Side-chain changes in a minibinder for Immunity protein 22

The target is Immunity protein 22 from Clostridiaceae, possibly a single domain of it: MNTKRIYEFLEKQGLDEIDEIEYKEKIAVFNFVYTFDEAEIEAAKAYANDNYEDKGEDVWYDEYFLPYLVDIAVDNVKDIVEDLAEEFDLNFDFVTYELDRNFFEQCEFVLVVSDKDVQFDIDKVLDDLEL

The starting binder: QRYRRRRRRRRRRRVRVVSSDDEDDLEELLRRLIERLTILIYLFKMLNKELRRGGFDEEERERLLEVLAKVKMRMERLERRIPRVMKKMKKQQQ

The two are predicted to dock like this:
């Protein structure tokens, strides 16, 4: 596994703050953020405005705005990572974390990849790394 | 990480796990991708119209061009991804 080429692939796709976290010989861990553009933020606002039915700020954020943003980020990261996995012949799992209504412009991810003949449990990897 | 430390005591909740073995709801995914592309097309047109109207200093103009480039890159990725999802849907149906 060539982790430098993986890092460069992720960077070329416009992912930000990419950090490799050492774990095991055939299992690599990457921490990065997906940064939303203005169109994505405005789309999430429009979605929440159209759907929250004036049920309050907590509903607007927690049921509509933030979940919409997370879905956008996950869809894009999945597309990028599936291309990565195909090019480098890898297994992958990844997680994202809750967005904060005060800090929603970036969505944080942890990606775990391995050689195709290696299996891992992402929950164990994340627990081992205190992520 | 600085932000995370200021929130001390809070454990970050993992929201979603995605793996290479997961089966997607491809119809729902396709719908979301098309919706997003539609929005990006609209934004791209609006930003280009705003750029042509002018009134920006050099620094503002360069920032707008950087935003346009990022929007275009994301549009192009969606334009490649949508056909791939459609192909995958056809394989699952056949």
């Amino acid at each position: 596994m060539n982790t430098k080429r993986i890092y460069e692939f992720l960077e070329k796709q416009g992912l930000d703050e990419i950090d490799e976290i050492e774990y095991k010989e055939k299992i690599a861990v990457f921490n990065f953020v997906y940064t939303f553009d203005e169109a994505e933020i405005e789309a999430a606002k429009a979605y929440a405005n159209d759907n929250y039915e004036d049920k309050g700020e907590d509903v607007w954020y927690d049921e509509y705005f933030l979940p919409y943003l997370v879905d956008i980020a996950v869809d894009n990261v999945k597309d990028i990572v599936e291309d990565l996995a195909e090019e480098f012949d890898l297994n992958f799992d990844f997680v994202t974390y809750e967005l904060d209504r005060n800090f929603f412009e970036q969505c944080e991810f942890v990606l775990v990849v391995s050689d195709k003949d290696v299996q891992f449990d992402i929950d164990k990897v994340l627990d081992d790394l205190e992520l | 990480q600085r932000y995370r430390r200021r929130r001390r005591r809070r454990r970050r909740r993992r929201v979603r796990v995605v793996s290479s073995d997961d089966e997607d709801d491809l119809e729902e995914l396709l719908r979301r991708l098309i919706e997003r592309l539609t929005i990006l097309i609209y934004l791209f047109k609006m930003l280009n119209k705003e750029l042509r109207r002018g009134g920006f200093d050099e620094e503002e103009r360069e920032r707008l061009l950087e935003v346009l480039a990022k929007v275009k890159m994301r549009m192009e990725r969606l334009e490649r991804r949508i056909p791939r999802v459609m192909k995958k849907m056809k394989k699952q149906q056949q």

None of these binders has been made or assayed, so every structure and binding effect is a prediction.

The first candidate carries R5Y, S19I and L40F, and the modelled interaction gets much stronger. The starting binder has no reliable placement, but this one settles with its loop residue I19 against target V74 and F94, and F40, on helix 2, against target A39, E40 and A43. Y5 makes no lasting contact. Two hydrophobic anchors plausibly fix the pose, though neither is tested alone. This becomes the template.

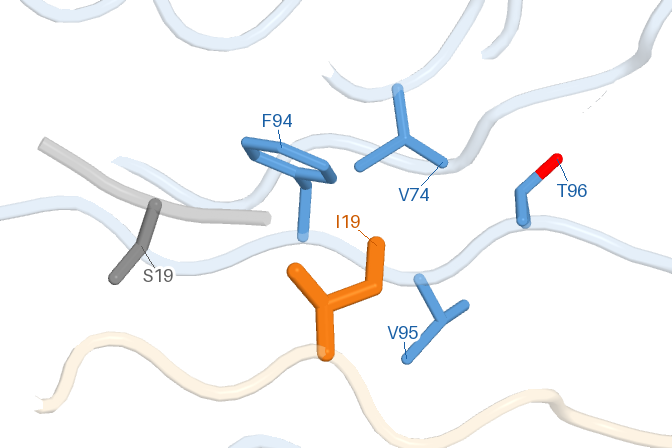
S19I near target V74 and F94, with the earlier binder laid onto the new pose, the old side chain gray, the new one orange and target residues blue. The close-ups each come from a single predicted structure, whose polar contacts are dashed; the text goes by what most predictions agree on, which may be fewer bonds.

With V15I, L43K and R77M, predicted affinity falls sharply and the pose becomes uncertain. In the template, strand residue V15 touches target E98, L43 on helix 2 rests on target E42 and A43, and R77 has no stable partner. Putting a charge in place of a packed leucine is the likeliest cause. The changes are dropped.

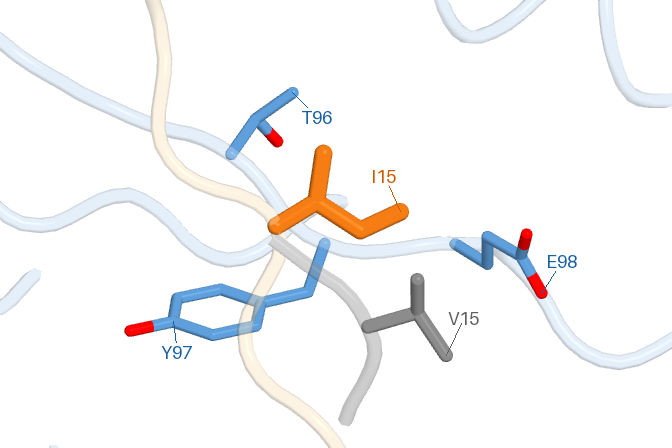
V15I near target T96, Y97 and E98, with the variant laid onto the template's pose.

The pair I19L and F40K is predicted to be deleterious. L19 keeps target F94 but trades V74 for K78 and F92. K40 replaces the ring's packing with salt bridges to target D37 and E40. The pose shifts, and binder L29 and R32 lose target D75. Even on this acidic surface, added charge may be a poor substitute for nonpolar packing. The template stays.

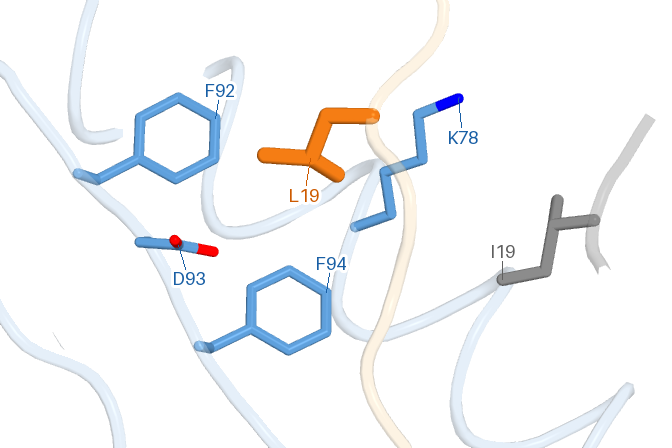
I19L near target K78, F92 and F94, with the earlier binder laid onto the new pose.

Next come V15Y and K70Q, and computed binding goes up. Where V15 touched only target E98, Y15 lies along T96, Y97 and E98 and forms a backbone hydrogen bond with T96, as paired strands do. On helix 3, Q70 stays against target D37 and exchanges the lysine's salt bridge to E38 for hydrogen bonds to the backbone of E38 and A39. Either could explain the gain, and both enter the template.

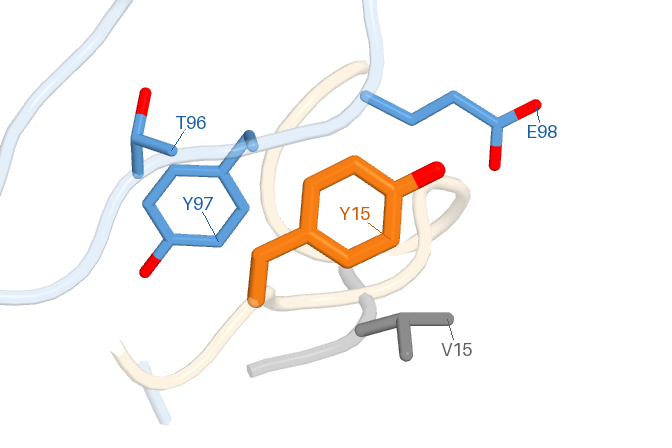
V15Y beside target T96, Y97 and E98, with the earlier binder laid onto the new pose.

Q1R, I39W and V67K together are expected to hurt badly. On helix 2, I39 sits against target A43 and Y47, whereas W39 reaches only A46, and the binder's neighbouring E35 and L43 also lose contacts. K67, on helix 3, moves from target E38 to a salt bridge with E42, while position 1 remains free. The indole may be too bulky for the space between the helices. The candidate is set aside.

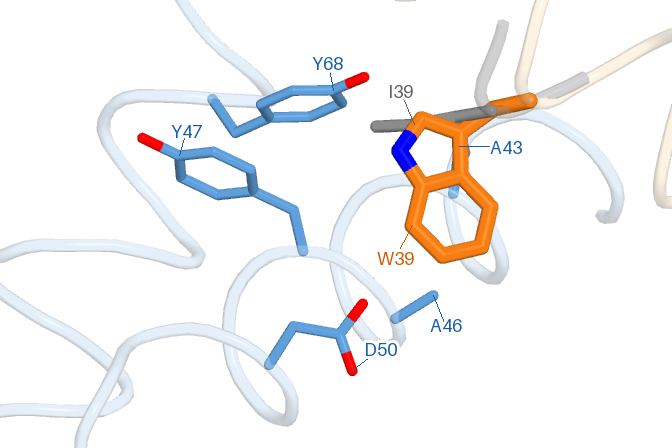
I39W among target A43, A46 and Y47.

For I39Y, Q70K and R81K, the modelled interaction gets weaker. Y39 keeps the isoleucine's partners and adds target A46 and a hydrogen bond to D50. K70 regains the bridge to target E38 but loses the backbone hydrogen bonds. K81, on helix 3, still pairs with target D79 but no longer bonds to the D75 backbone. The extra contacts at 39 do not secure a gain, and none of the changes is kept.

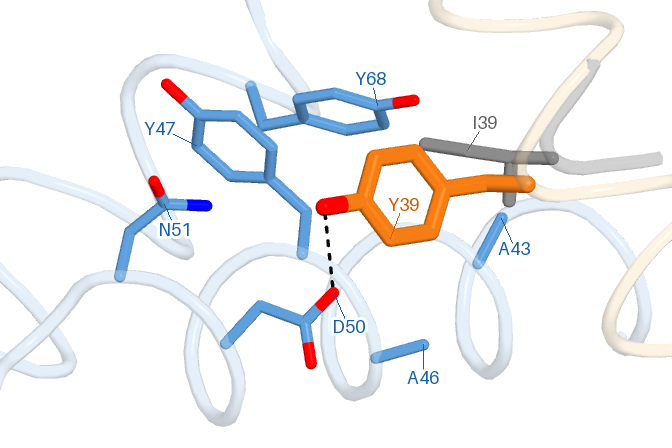
I39Y near target A43, A46, Y47 and D50.

Combining R14K, Y15V and F40K makes predicted affinity drop steeply. The binder's strand loosens: K14 keeps target Y97 and L131 but loses the arginine's contacts with V95, L126 and D127, and V15 retreats to E98 alone. K40 again bridges target D37 and E40 while leaving A39 and A43, and again the pose shifts. Weakening both strand and helix probably accounts for the size of the loss. The template is retained.

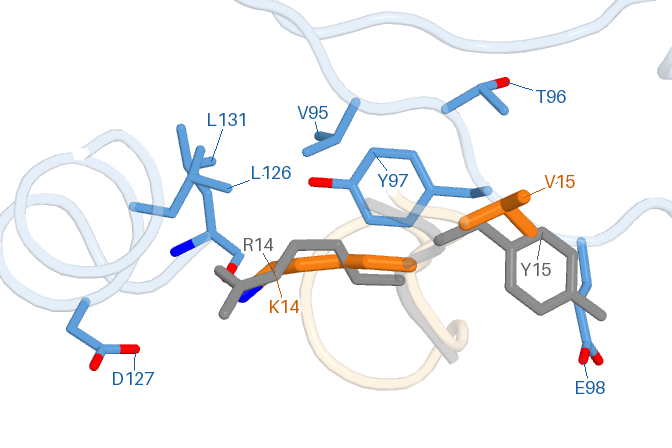
R14K and Y15V beside target V95 to E98, L126, D127 and L131.

R16N, L43K and Q70Y are predicted to be strongly deleterious, leaving no dependable pose. The template's strand residue R16 bridges target D93 and D123 and leans on I122, a span that short, neutral asparagine is unlikely to cover. Tyrosine may crowd the target backbone that Q70 binds. L43K has now appeared twice with a lost pose, although never alone. All three are discarded.

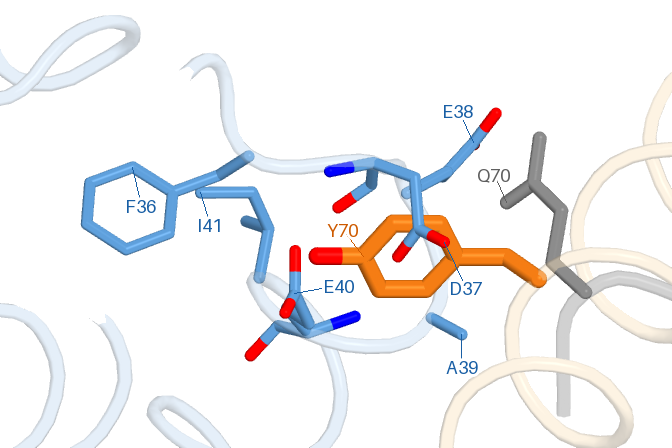
Q70Y near target D37, E38 and A39, with the variant laid onto the template's pose.

Computed binding holds about level with R4P, M46K and R81Q. Binder positions 4 and 46 have no persistent target contact before or after. Q81 still touches target D79 but gives up the salt bridge and the hydrogen bond to D75, while binder R84 picks up target D83. The arginine at 81 appears dispensable, but with no gain the template stands.

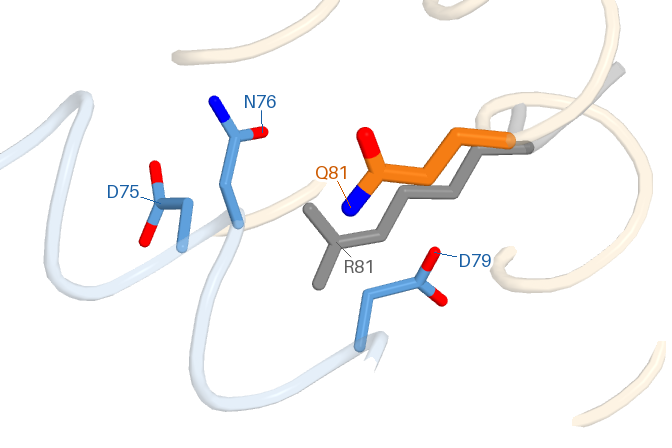
R81Q near target D75, N76 and D79.

A candidate with R31A, R81Q and R84K is predicted to be neutral. Binder position 31 does not engage the target, and Q81 again just rests on target D79. K84, farther along helix 3, preserves the arginine's bridge to D79 and adds target D83, so either basic residue seems adequate there. Nothing is carried forward.

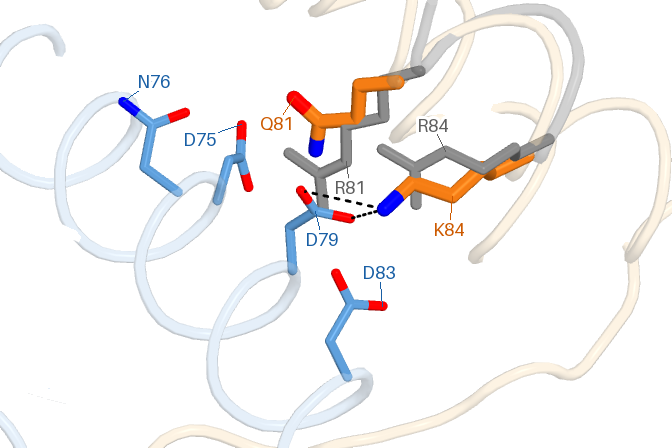
R81Q and R84K near target D75, D79 and D83.

E62A with R81Q is expected neither to help nor to hurt. Binder position 62 stays clear of the target, and Q81 once more keeps only its packing on target D79. The repeated result suggests that the polar contacts of R81 contribute little, perhaps because water competes for them. The template is unchanged.

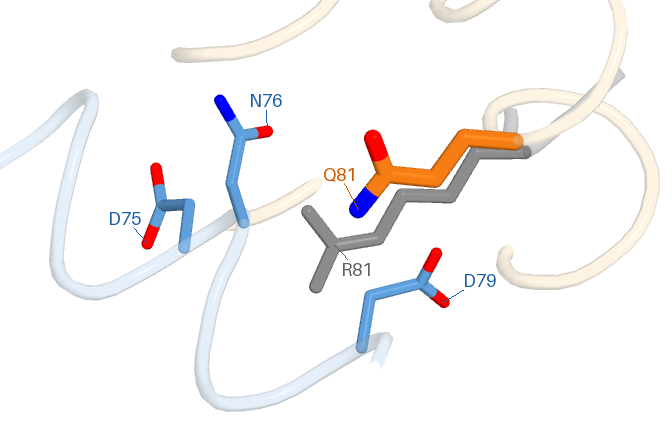
R81Q beside target D75 and D79.

When R16H and R32K are introduced, computed binding goes down. H16 hydrogen-bonds to target D93 and touches V95 and I122, but the salt bridges to D93 and D123 are gone. K32, on helix 2, keeps its bridge to target D75 but leaves D71, and binder L29 loses D75. Arginine's reach and broad charged tip may matter at either site, so both arginines stay.

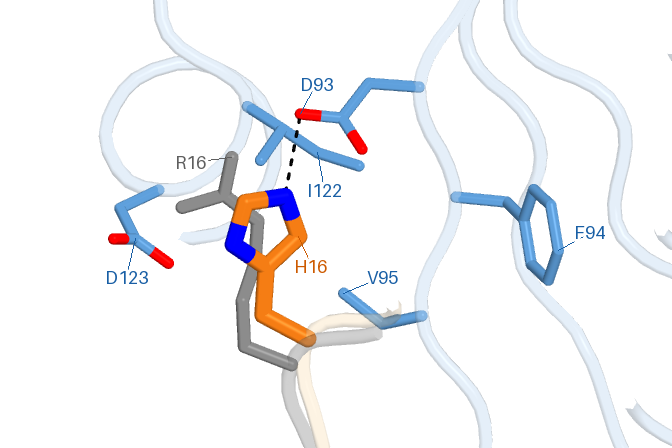
R16H near target D93, V95, I122 and D123.

R77Q and R84K leave the modelled interaction essentially as it was. Q77 only grazes target N76, where R77 had no regular partner. K84 again pairs with target D79 and D83. An additional salt bridge at this end of helix 3 brings no evident benefit, and the template remains.

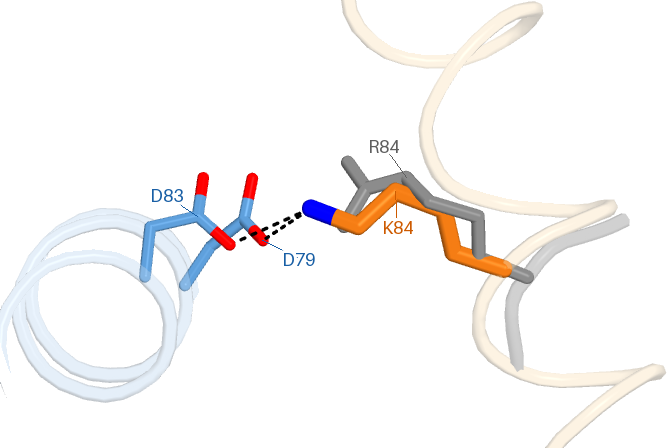
R84K near target D79 and D83.

Predicted affinity barely moves with R4Y, I19F and E35P. F19 retains target F92 and F94, the partners of I19 in the current template, and extends to K78 and D93. P35, on helix 2, loses the glutamate's contact with target Y47, binder D21 loses its bridge to target K78, and Y4 is unengaged. The larger hydrophobe seems tolerated, though gains and losses may cancel. The changes are not adopted.

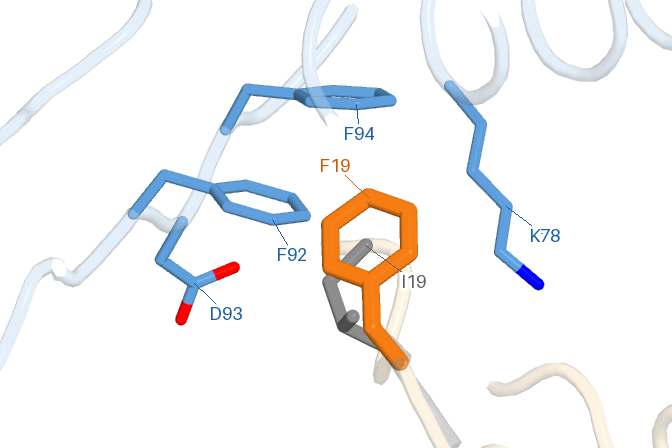
I19F near target K78, F92, D93 and F94.

The set R13K, V17T and R32Q is expected to hurt. Binder position 13, just before the strand, loses its backbone hydrogen bond to target E98. V17, just after the strand, lies on target V74 and F94, while the more polar T17 only brushes D93 and F94. Q32 lets go of target D71 and D75. Each change removes something, so the cost cannot be assigned to one. The template holds.

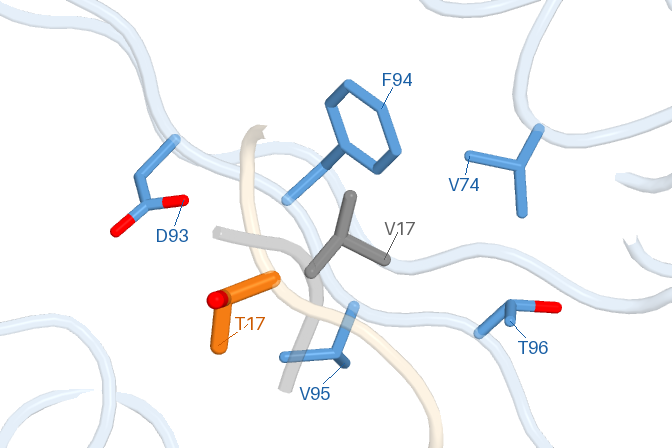
V17T near target V74, D93 and F94.

With R9P, D24A and V67L, the predicted effect is neutral. Binder positions 9 and 24 make no sustained contact in either form. L67 keeps the valine's contact with target E38 and spreads onto A39 and E42. There seems to be room for a larger aliphatic group but little reward for it, and the template keeps V67.

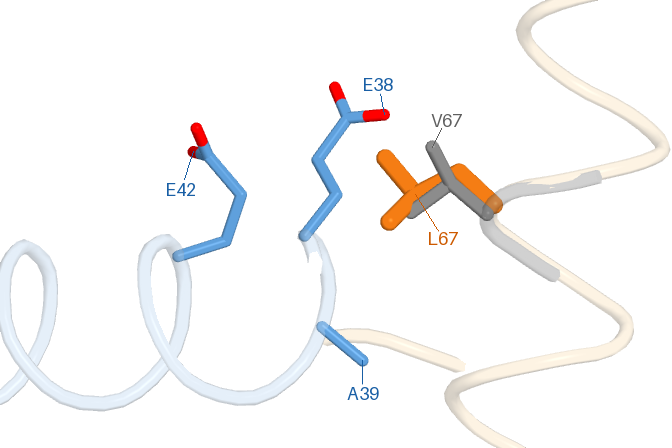
V67L near target E38, A39 and E42.

The modelled interaction weakens with D21R and I39W. The binder's loop residue D21 bridges target K78 while lying near the like-charged E82, whereas R21 pairs with neither and scarcely reaches F92. W39 touches target A46, Y47 and D50 but leaves A43. Every candidate with an aromatic at 39 has fared worse, which suggests a preference for the compact isoleucine, though other changes always came along. The pair is dropped.

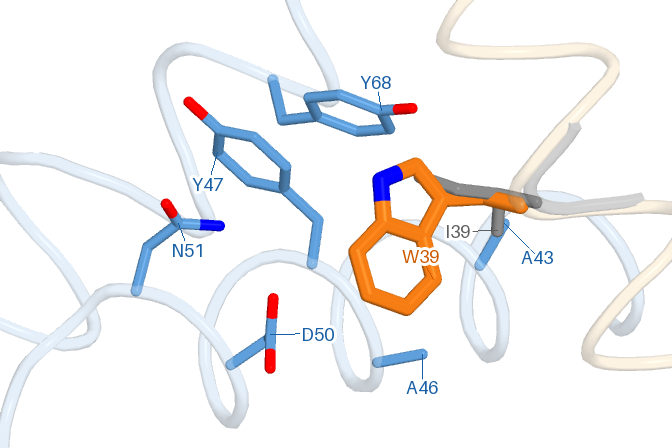
I39W near target A43, A46, Y47 and D50.

Y15I, E66R and R77Q produce no appreciable change in computed binding. I15 preserves the backbone hydrogen bond to target T96 and the packing on T96 to E98, and adds target V70. R66, on helix 3, gains a bridge to target E38, while Q77 is free. The strand evidently can pair without an aromatic at 15, which further implicates L43K in the earlier loss of pose alongside V15I. The template is kept.

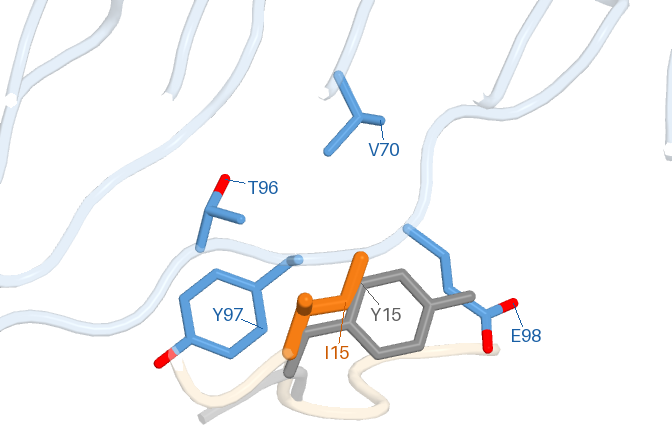
Y15I beside target V70, T96, Y97 and E98.

R8F, Q70N and R84H bring a large fall in predicted affinity. N70, a methylene shorter than glutamine, loses the hydrogen bonds to the backbone of target E38 and A39 and only skims D37 and A39. H84 loses the bridge to target D79, and binder position 8 stays out of contact. Insufficient reach at 70 and lost charge at 84 are both plausible causes. The candidate is not kept.

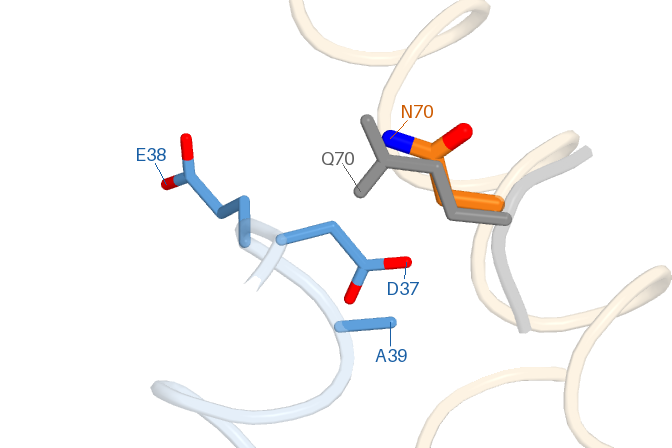
Q70N near target D37, E38 and A39.

The best design overall is the fourth candidate, which combines R5Y, V15Y, S19I, L40F and K70Q. It has a confidently modelled interface and is predicted to bind far better than the start.

Its sequence: QRYRYRRRRRRRRRYRVVISDDEDDLEELLRRLIERLTIFIYLFKMLNKELRRGGFDEEERERLLEVLAQVKMRMERLERRIPRVMKKMKKQQQ

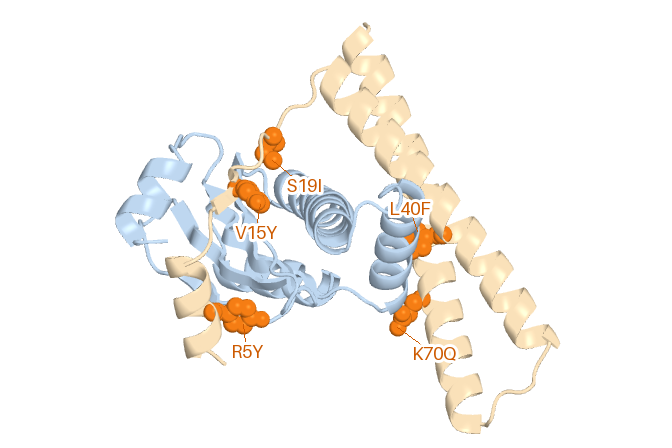
The whole final complex, with the target pale blue, the binder pale orange and the side chains that differ from the start as orange spheres.

The predictions favor a binder that lays a strand along target T96 to E98 and covers nearby nonpolar patches, although no change was tested singly. On the binder, position 15 suits tyrosine or isoleucine, with V17 and isoleucine or phenylalanine at 19 covering target V74, F92 and F94. Helix 2 does best with compact I39, aromatic F40 and aliphatic L43 against the target helix around A43. Glutamine at 70 appears to have the length and amide group to bind the backbone of target E38 and A39.

Charge is favored at particular sites: binder R14 for target D127, R16 for D93 and D123, R32 for D75, D21 for K78, and arginine or lysine at 84 for D79. Binder position 81 accepts glutamine, and sites away from the interface, such as 4, 9, 31 and 62, tolerate the changes tried. The models argue against lysine at 40 or 43, large aromatics at 39, a polar residue at 17, replacing the arginines at 14, 16 and 32, and exchanging Q70 for asparagine, lysine or tyrosine. Acidic as this target is, added salt bridges are not predicted to make up for lost packing or backbone hydrogen bonds.